# Tuning a minibinder against peptide-methionine (R)-S-oxide reductase

The target is peptide-methionine (R)-S-oxide reductase, an enzyme that repairs oxidized methionine in proteins. The site considered here consists mostly of loops, with a few strand residues.

Target sequence: MDKEELKNKLSNEEYKVTQEGGTEAPYSGAYWDHHEGGKYMCKVCGSPLFESNVKLNSKEGPLGLRGWPAFEDAIPGSVNFQEDNSMGMQRTEVTCAKCGSHLGHIFPDDTNTGKHYCINSCSLDFSSEEKKDE

Starting binder, 74 residues: MKNLERFLRLLKARFMMAAMAFQMLIEERKEAKKNKGKPGTPTDKDFAKRYADFLIWFIKDLIKLYERYLEENQ

Structure prediction before any mutation:
């Protein structure tokens, strides 16, 4: 998808976050306090990224990571990791493996997996867990 | 001892996260100063409360992390 198509598909904030590496304001997005069953898909390309069963309660997370959707794991093969030395800190950026869109960052945490994905709602679309195919 | 290394790694991460959150508060105060006097703009007194709340939450975060470490070393 080229730049013009992305600007037509995405809001200004979605474009800044997914394409320019921005971070949405805390508590501003659709999914920071979202607890429904289903999957979180890449906003840009639709690839499945996170399952609801590994979503963390962002209100109870580490200070500095509250107010964004949080996950302790990603669907295998769904994301890539890159070093991010911005802000004078070594952070690990998380991007969609299919389209390269910026999702957020991953941090060490006291979770079952030892991981904490701190992800922008702007980078996600939610697909509810539907009833079994019948 | 491996639990100590894990605790220290998590502790370092928590300070890094707190530094990020505090920097955001600093930037918000700078922006509020540009809009001084406008209705709904937070005052320095409002920010003093936000800084105090930040410190209280950070201390609670550290206490919880330490308590977890103690449980793991029983």
């Amino acid at each position: 998808m080229d730049k013009e198509e992305l600007k037509n598909k995405l809001s200004n904030e979605e474009y800044k976050v997914t394409q320019e590496g921005g971070t949405e304001a805390p508590y501003s997005g659709a999914y920071w306090d979202h607890h429904e069953g289903g999957k979180y898909m890449c906003k840009v390309c639709g690839s499945p990224l996170f399952e609801s069963n590994v979503k963390l309660n962002s209100k109870e997370g580490p200070l500095g990571l509250r107010g964004w959707p949080a996950f302790e794991d990603a669907i295998p093969g769904s994301v890539n990791f890159q070093e991010d030395n911005s802000m004078g800190m070594q952070r690990t950026e998380v991007t969609c493996a299919k389209c390269g869109s910026h999702l957020g960052h991953i941090f060490p945490d006291d979770t079952n997996t030892g991981k904490h994905y701190c992800i922008n709602s702007c980078s996600l679309d939610f697909s509810s867990e539907e009833k079994k195919d019948e | 001892m491996k639990n100590l290394e894990r605790f220290l790694r998590l502790l370092k991460a928590r300070f890094m996260m707190a530094a990020m959150a505090f920097q955001m508060l600093i930037e918000e105060r700078k922006e509020a100063k540009k809009n001084k006097g406008k209705p709904g703009t937070p005052t320095d007194k409002d920010f003093a409360k936000r800084y105090a709340d930040f410190l209280i939450w950070f201390i609670k975060d550290l206490i919880k992390l330490y308590e977890r470490y103690l449980e793991e070393n029983q």

On the target, R91, F107 and P108 lie in strands. The loops supply P62 through R66, W68, M87, M89, Q90, D109 through T111, and G114.

All structures here are modeled, so read every effect on binding as a prediction rather than a measurement. Each candidate is made from and compared with the current lead, initially the starting design, which has no reliably predicted position on the target.

## A13S

What does A13S do in the binder's first helix?

The calculation is indifferent to it. Serine adds a hydroxyl to a small side chain, but neither version docks convincingly, so there are no contacts to compare. The starting design remains the current lead.

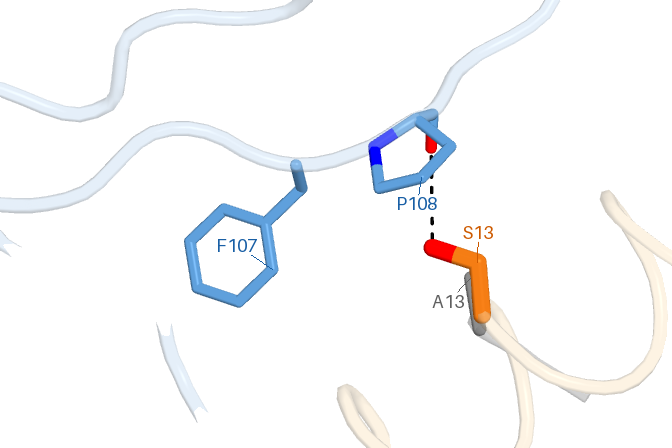
A13S near target F107 and P108, with the old side chain in gray, the new one in orange and target residues in blue. These views use one predicted model apiece and draw its polar contacts as dashes; the text goes by what most predictions agree on, which may be fewer bonds.

## D61F

How does D61F, in the second helix, fare?

It is disfavored by the calculation and dropped. An acid becomes a bulky aromatic residue, but with both binding modes uncertain, contacts cannot explain the result.

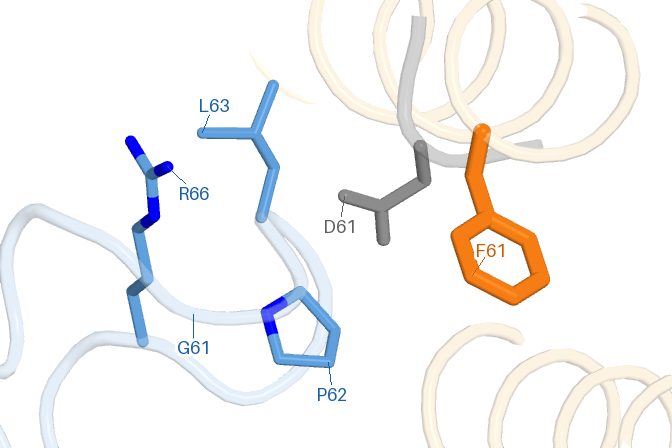
D61F beside target P62, L63 and R66.

## M17Y

Does M17Y in helix 1 make a difference?

It is predicted to be harmless, with no real gain. Exchanging flexible methionine for a tyrosine ring leaves the binder's placement unresolved, and the current lead keeps M17.

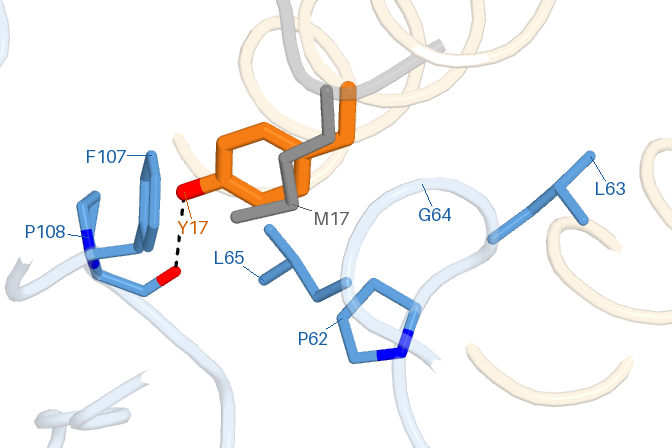
M17Y with target P62 through L65, F107 and P108.

## E72R

What follows from reversing a charge in helix 2 with E72R?

The candidate is a better predicted binder. It now takes a well-defined position, with R72 forming a salt bridge to target D110. Arginine plausibly complements an acidic loop that would repel glutamate. This becomes the current lead.

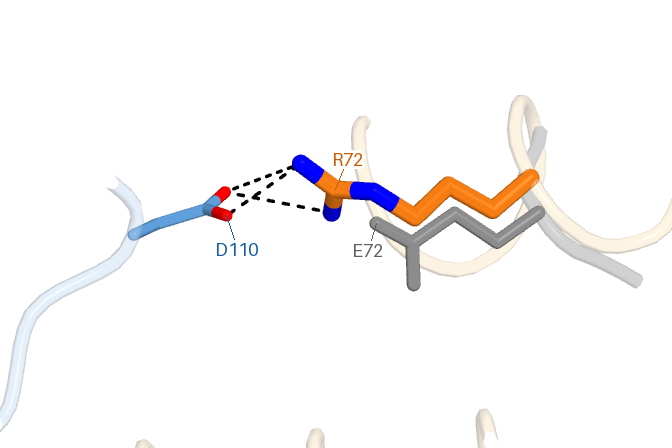
E72R and target D110.

## M20Y

How does helix 1 respond to M20Y?

The change is predicted to be very harmful. Binder M20 rests against target M89 and F107, whereas the tyrosine version can no longer be placed reliably. A rigid ring with a polar tip may not fit where a flexible, nonpolar chain does. M20 stays.

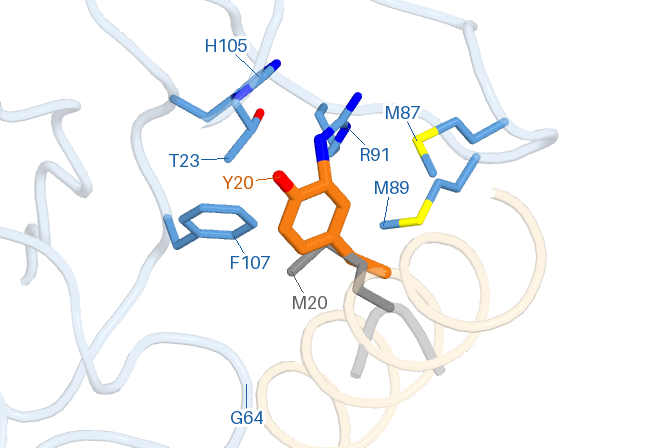
M20Y among target M87, M89, R91 and F107.

## R9I

What happens when R9I makes a helix 1 position nonpolar?

The calculation favors it. Binder R9 has no consistent partner on the target, while I9 lies against target P108, probably burying some of proline's nonpolar ring. Farther along the helix, binder A21 gains contact with target L63. R9I joins E72R in the current lead.

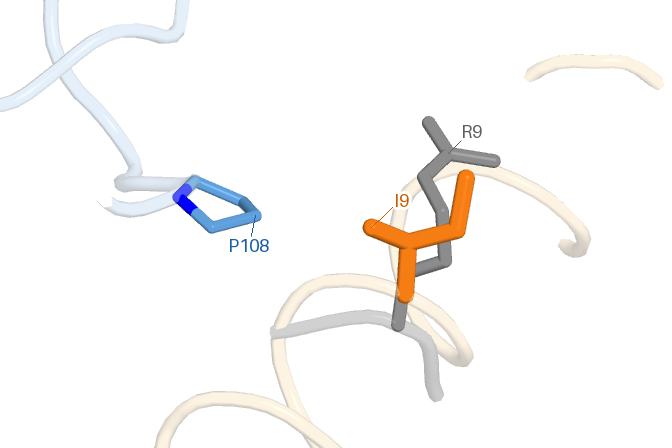
R9I next to target P108.

## D61F with R9I/E72R in place

What does D61F do in this new background?

It is strongly disfavored by the calculation. In the current lead, D61 forms a hydrogen bond to the backbone of target L63 and a salt bridge with target R66. Phenylalanine's side chain can make neither, which likely explains why the docking becomes uncertain. D61 is retained.

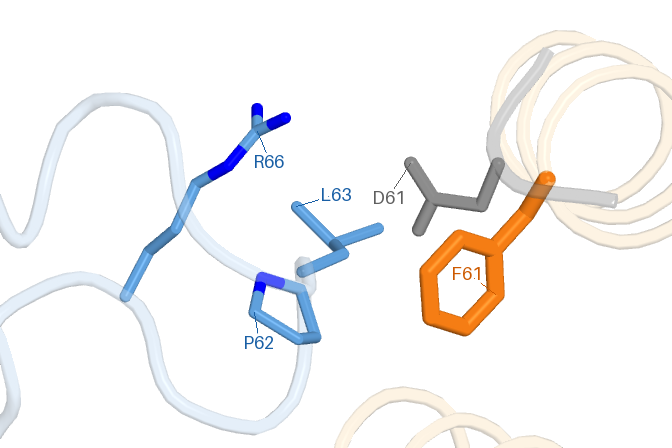
D61F with target P62, L63 and R66.

## R6T/M16F

How does the helix 1 pair R6T/M16F compare?

It gives a poorer predicted binder. T6 loses the salt bridge that R6 makes with target D110. F16 keeps methionine's contacts with target M89 and F107 and also reaches target R91, so touching more of the target is no guarantee of improvement. Either change could be responsible, and neither is kept.

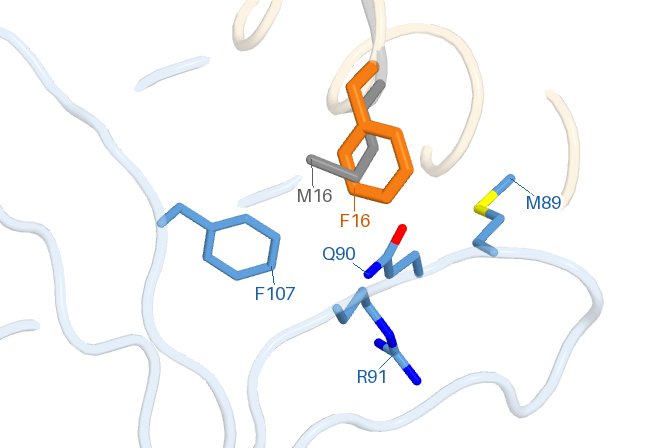
M16F against target M89, Q90, R91 and F107.

## R14K/F54V

What comes of R14K/F54V, one change in each helix?

Together they are predicted to be very harmful. K14 preserves the salt bridge to target D109 but loses arginine's packing against target P62. The smaller V54 meets target P62, where F54 meets target L63.

Other contacts rearrange. Binder M17 leaves target P62, binder A21 and F58 leave target L63, A21 moves onto target P62 and G64, and binder M20 picks up target L65. This suggests a less suitable seating of the loop, though neither change can be blamed alone. The current lead stands.

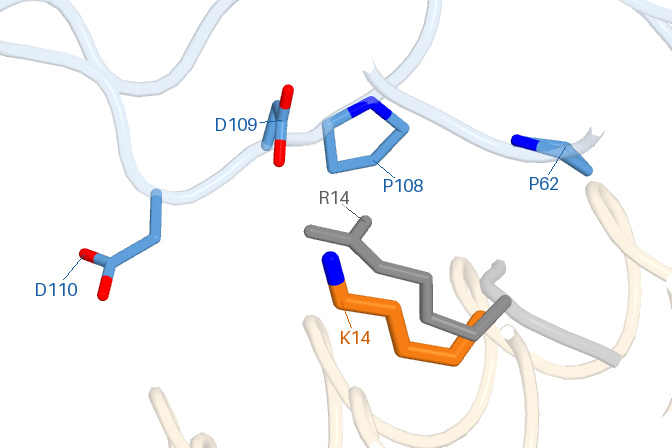
R14K near target P62, P108, D109 and D110.

## R6G

What if R6G removes a helix 1 side chain altogether?

The change is predicted to be harmless, though no better. The salt bridge from binder R6 to target D110 disappears, but binder R14 now pairs with that aspartate, and binder W57 settles against target R66. These gains may offset the loss.

The tolerance hints that M16F is the costlier half of R6T/M16F, although glycine and threonine need not behave alike. The current lead keeps R6.

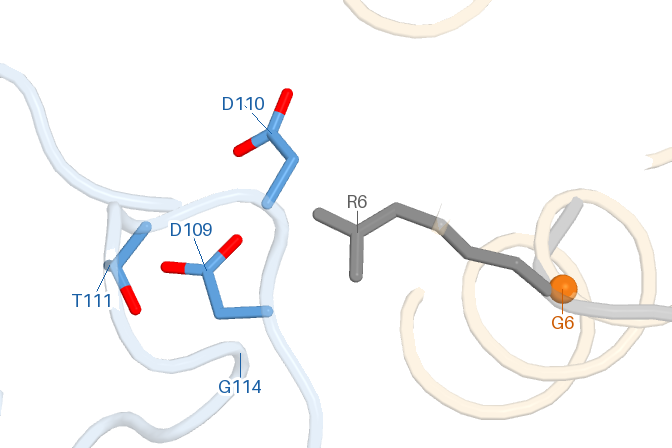
R6G alongside target D109, D110, T111 and G114.

## F54W/R72N

Where does F54W/R72N, both in helix 2, leave the design?

The pair is favored by the calculation. W54 keeps phenylalanine's contact with target L63, and binder W57 gains packing against target R66, while N72 gives up the salt bridge to target D110. The larger ring may cover the leucine well enough to outweigh that loss, but neither change is tested alone. Both enter the current lead.

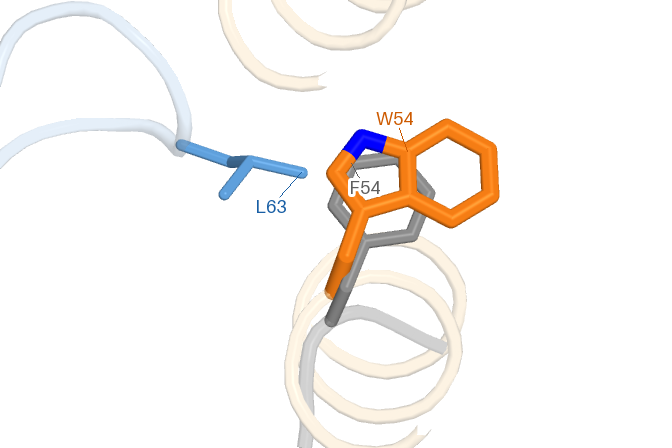
F54W beside target L63.

## A18Y/A21Y

What is the effect of enlarging two helix 1 alanines with A18Y/A21Y?

The result is a poorer predicted binder. Whereas A18 only grazes target L63, Y18 lies against target P62 and L63 and hydrogen-bonds to the latter's backbone. Y21 keeps alanine's contact with target L63 and adds target G64.

Meanwhile, binder D61 loses its own hydrogen bond to that backbone, and binder M24 parts from target W68. The rings seem to make their contacts at the expense of existing ones. Both alanines stay.

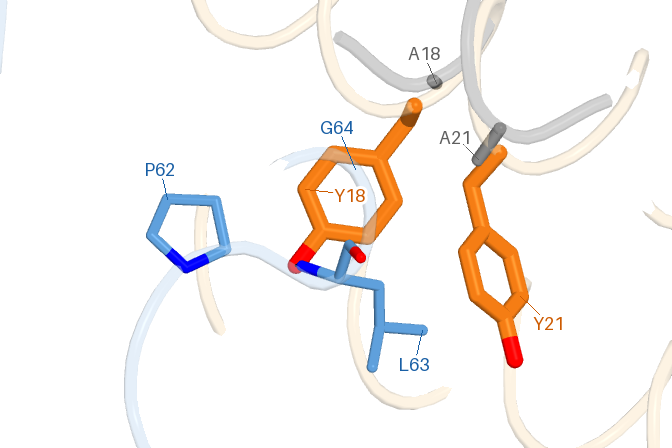
A18Y and A21Y with target P62, L63 and G64.

## R14I/W57H

How does the calculation judge R14I/W57H, which spans both helices?

It disfavors the pair, and neither is carried forward. I14 makes no lasting target contact, forfeiting arginine's packing against target P62 and salt bridge with target D109. H57 touches target L63 and R66, as W57 does. The visible loss is at binder position 14, but the smaller ring at 57 may contribute too.

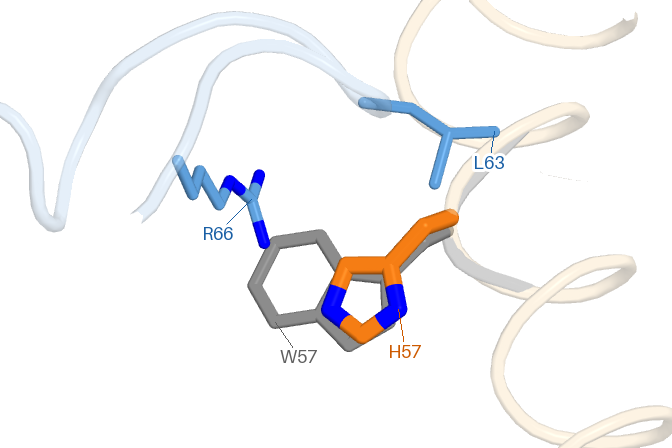
W57H near target L63 and R66.

## M20F

What does M20F do in helix 1?

It yields a much poorer predicted binder and is set aside. F20 keeps contact with target M89 but trades target F107 for M87, and binder M24 loses target W68. Since phenylalanine and tyrosine both fare badly here, the ring's bulk and rigidity are a likelier problem than tyrosine's hydroxyl.

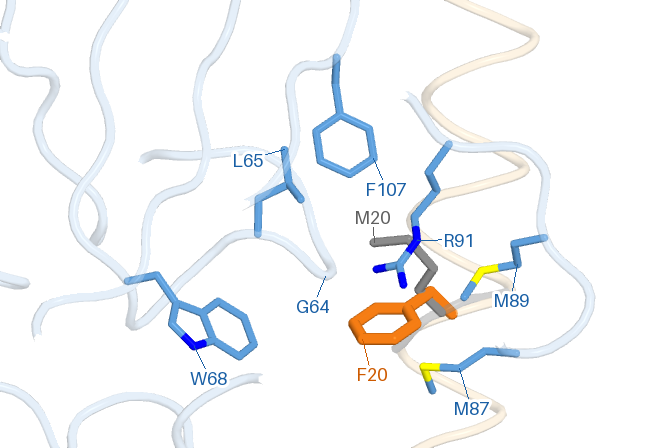
M20F among target W68, M87, M89 and F107.

## A19I

Does A19I in helix 1 shift the prediction?

It is neither favored nor disfavored. Alanine and isoleucine both merely brush target M89, suggesting a peripheral position where extra nonpolar bulk has little to cover. The current lead is unchanged.

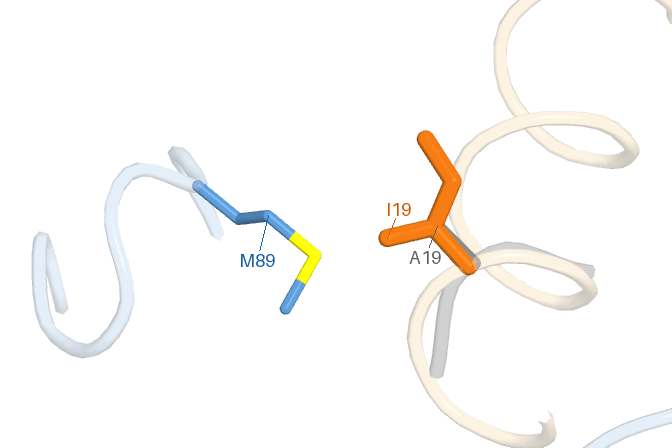
A19I and target M89.

## W57E/N72R

What happens when W57E/N72R adds an acid and a base to helix 2?

The combination is predicted to be helpful. E57 still packs against target L63 and replaces tryptophan's packing against target R66 with a salt bridge. R72 restores the salt bridge to target D110 that N72 lacks. Each charge meets an opposite one, a plausible reason for the gain, although their separate contributions are unknown. Both are kept.

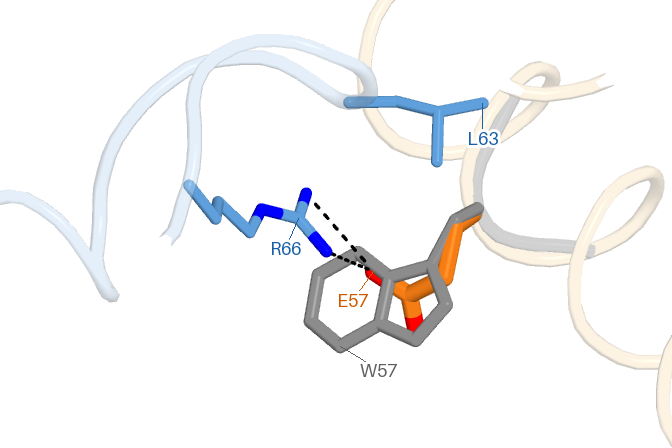
W57E with target L63 and R66.

## The design with R9I/F54W/W57E/E72R

The best candidate overall carries R9I/F54W/W57E/E72R. It is a far better predicted binder than the start, and its interface is modeled with confidence.

Final sequence: MKNLERFLILLKARFMMAAMAFQMLIEERKEAKKNKGKPGTPTDKDFAKRYADWLIEFIKDLIKLYERYLERNQ

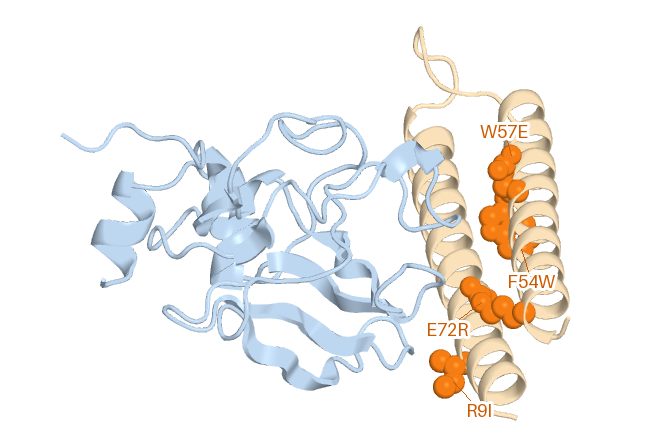
The whole final complex, with the target in pale blue, the binder in pale orange and side chains that differ from the start as orange spheres.

## What does this target want from a binder?

Along helix 1, the predictions favor a largely nonpolar face. Binder I9, L10 and A13 cover target P108, while binder M16, M17 and M20 gather around target F107. Binder Q23 and M24 extend the interface to target M87 and W68, respectively. Binder position 20 does much better with flexible methionine than with either aromatic residue tried.

At the target loop from P62 to R66, they favor packing combined with acidic side chains. The binder's small A21 and large aromatic W54 meet target L63, and its E57 and D61 pair with target R66. Binder D61 also hydrogen-bonds to the loop's backbone.

Opposite target D109 and D110, they favor positive charge. Binder R14 pairs with the former while resting against target P62, and binder R6, R68 and R72 pair with the latter. Individual bridges to target D110 appear expendable in some backgrounds, whereas both candidates that replace binder R14, each with a second change, fall behind.

On the binder, the predictions argue against phenylalanine or tyrosine at 20, phenylalanine at 61, glutamate at 72, and tyrosines at 18 and 21 together. Phenylalanine at 16 and valine at 54 are also suspect, though each is seen only as part of a pair.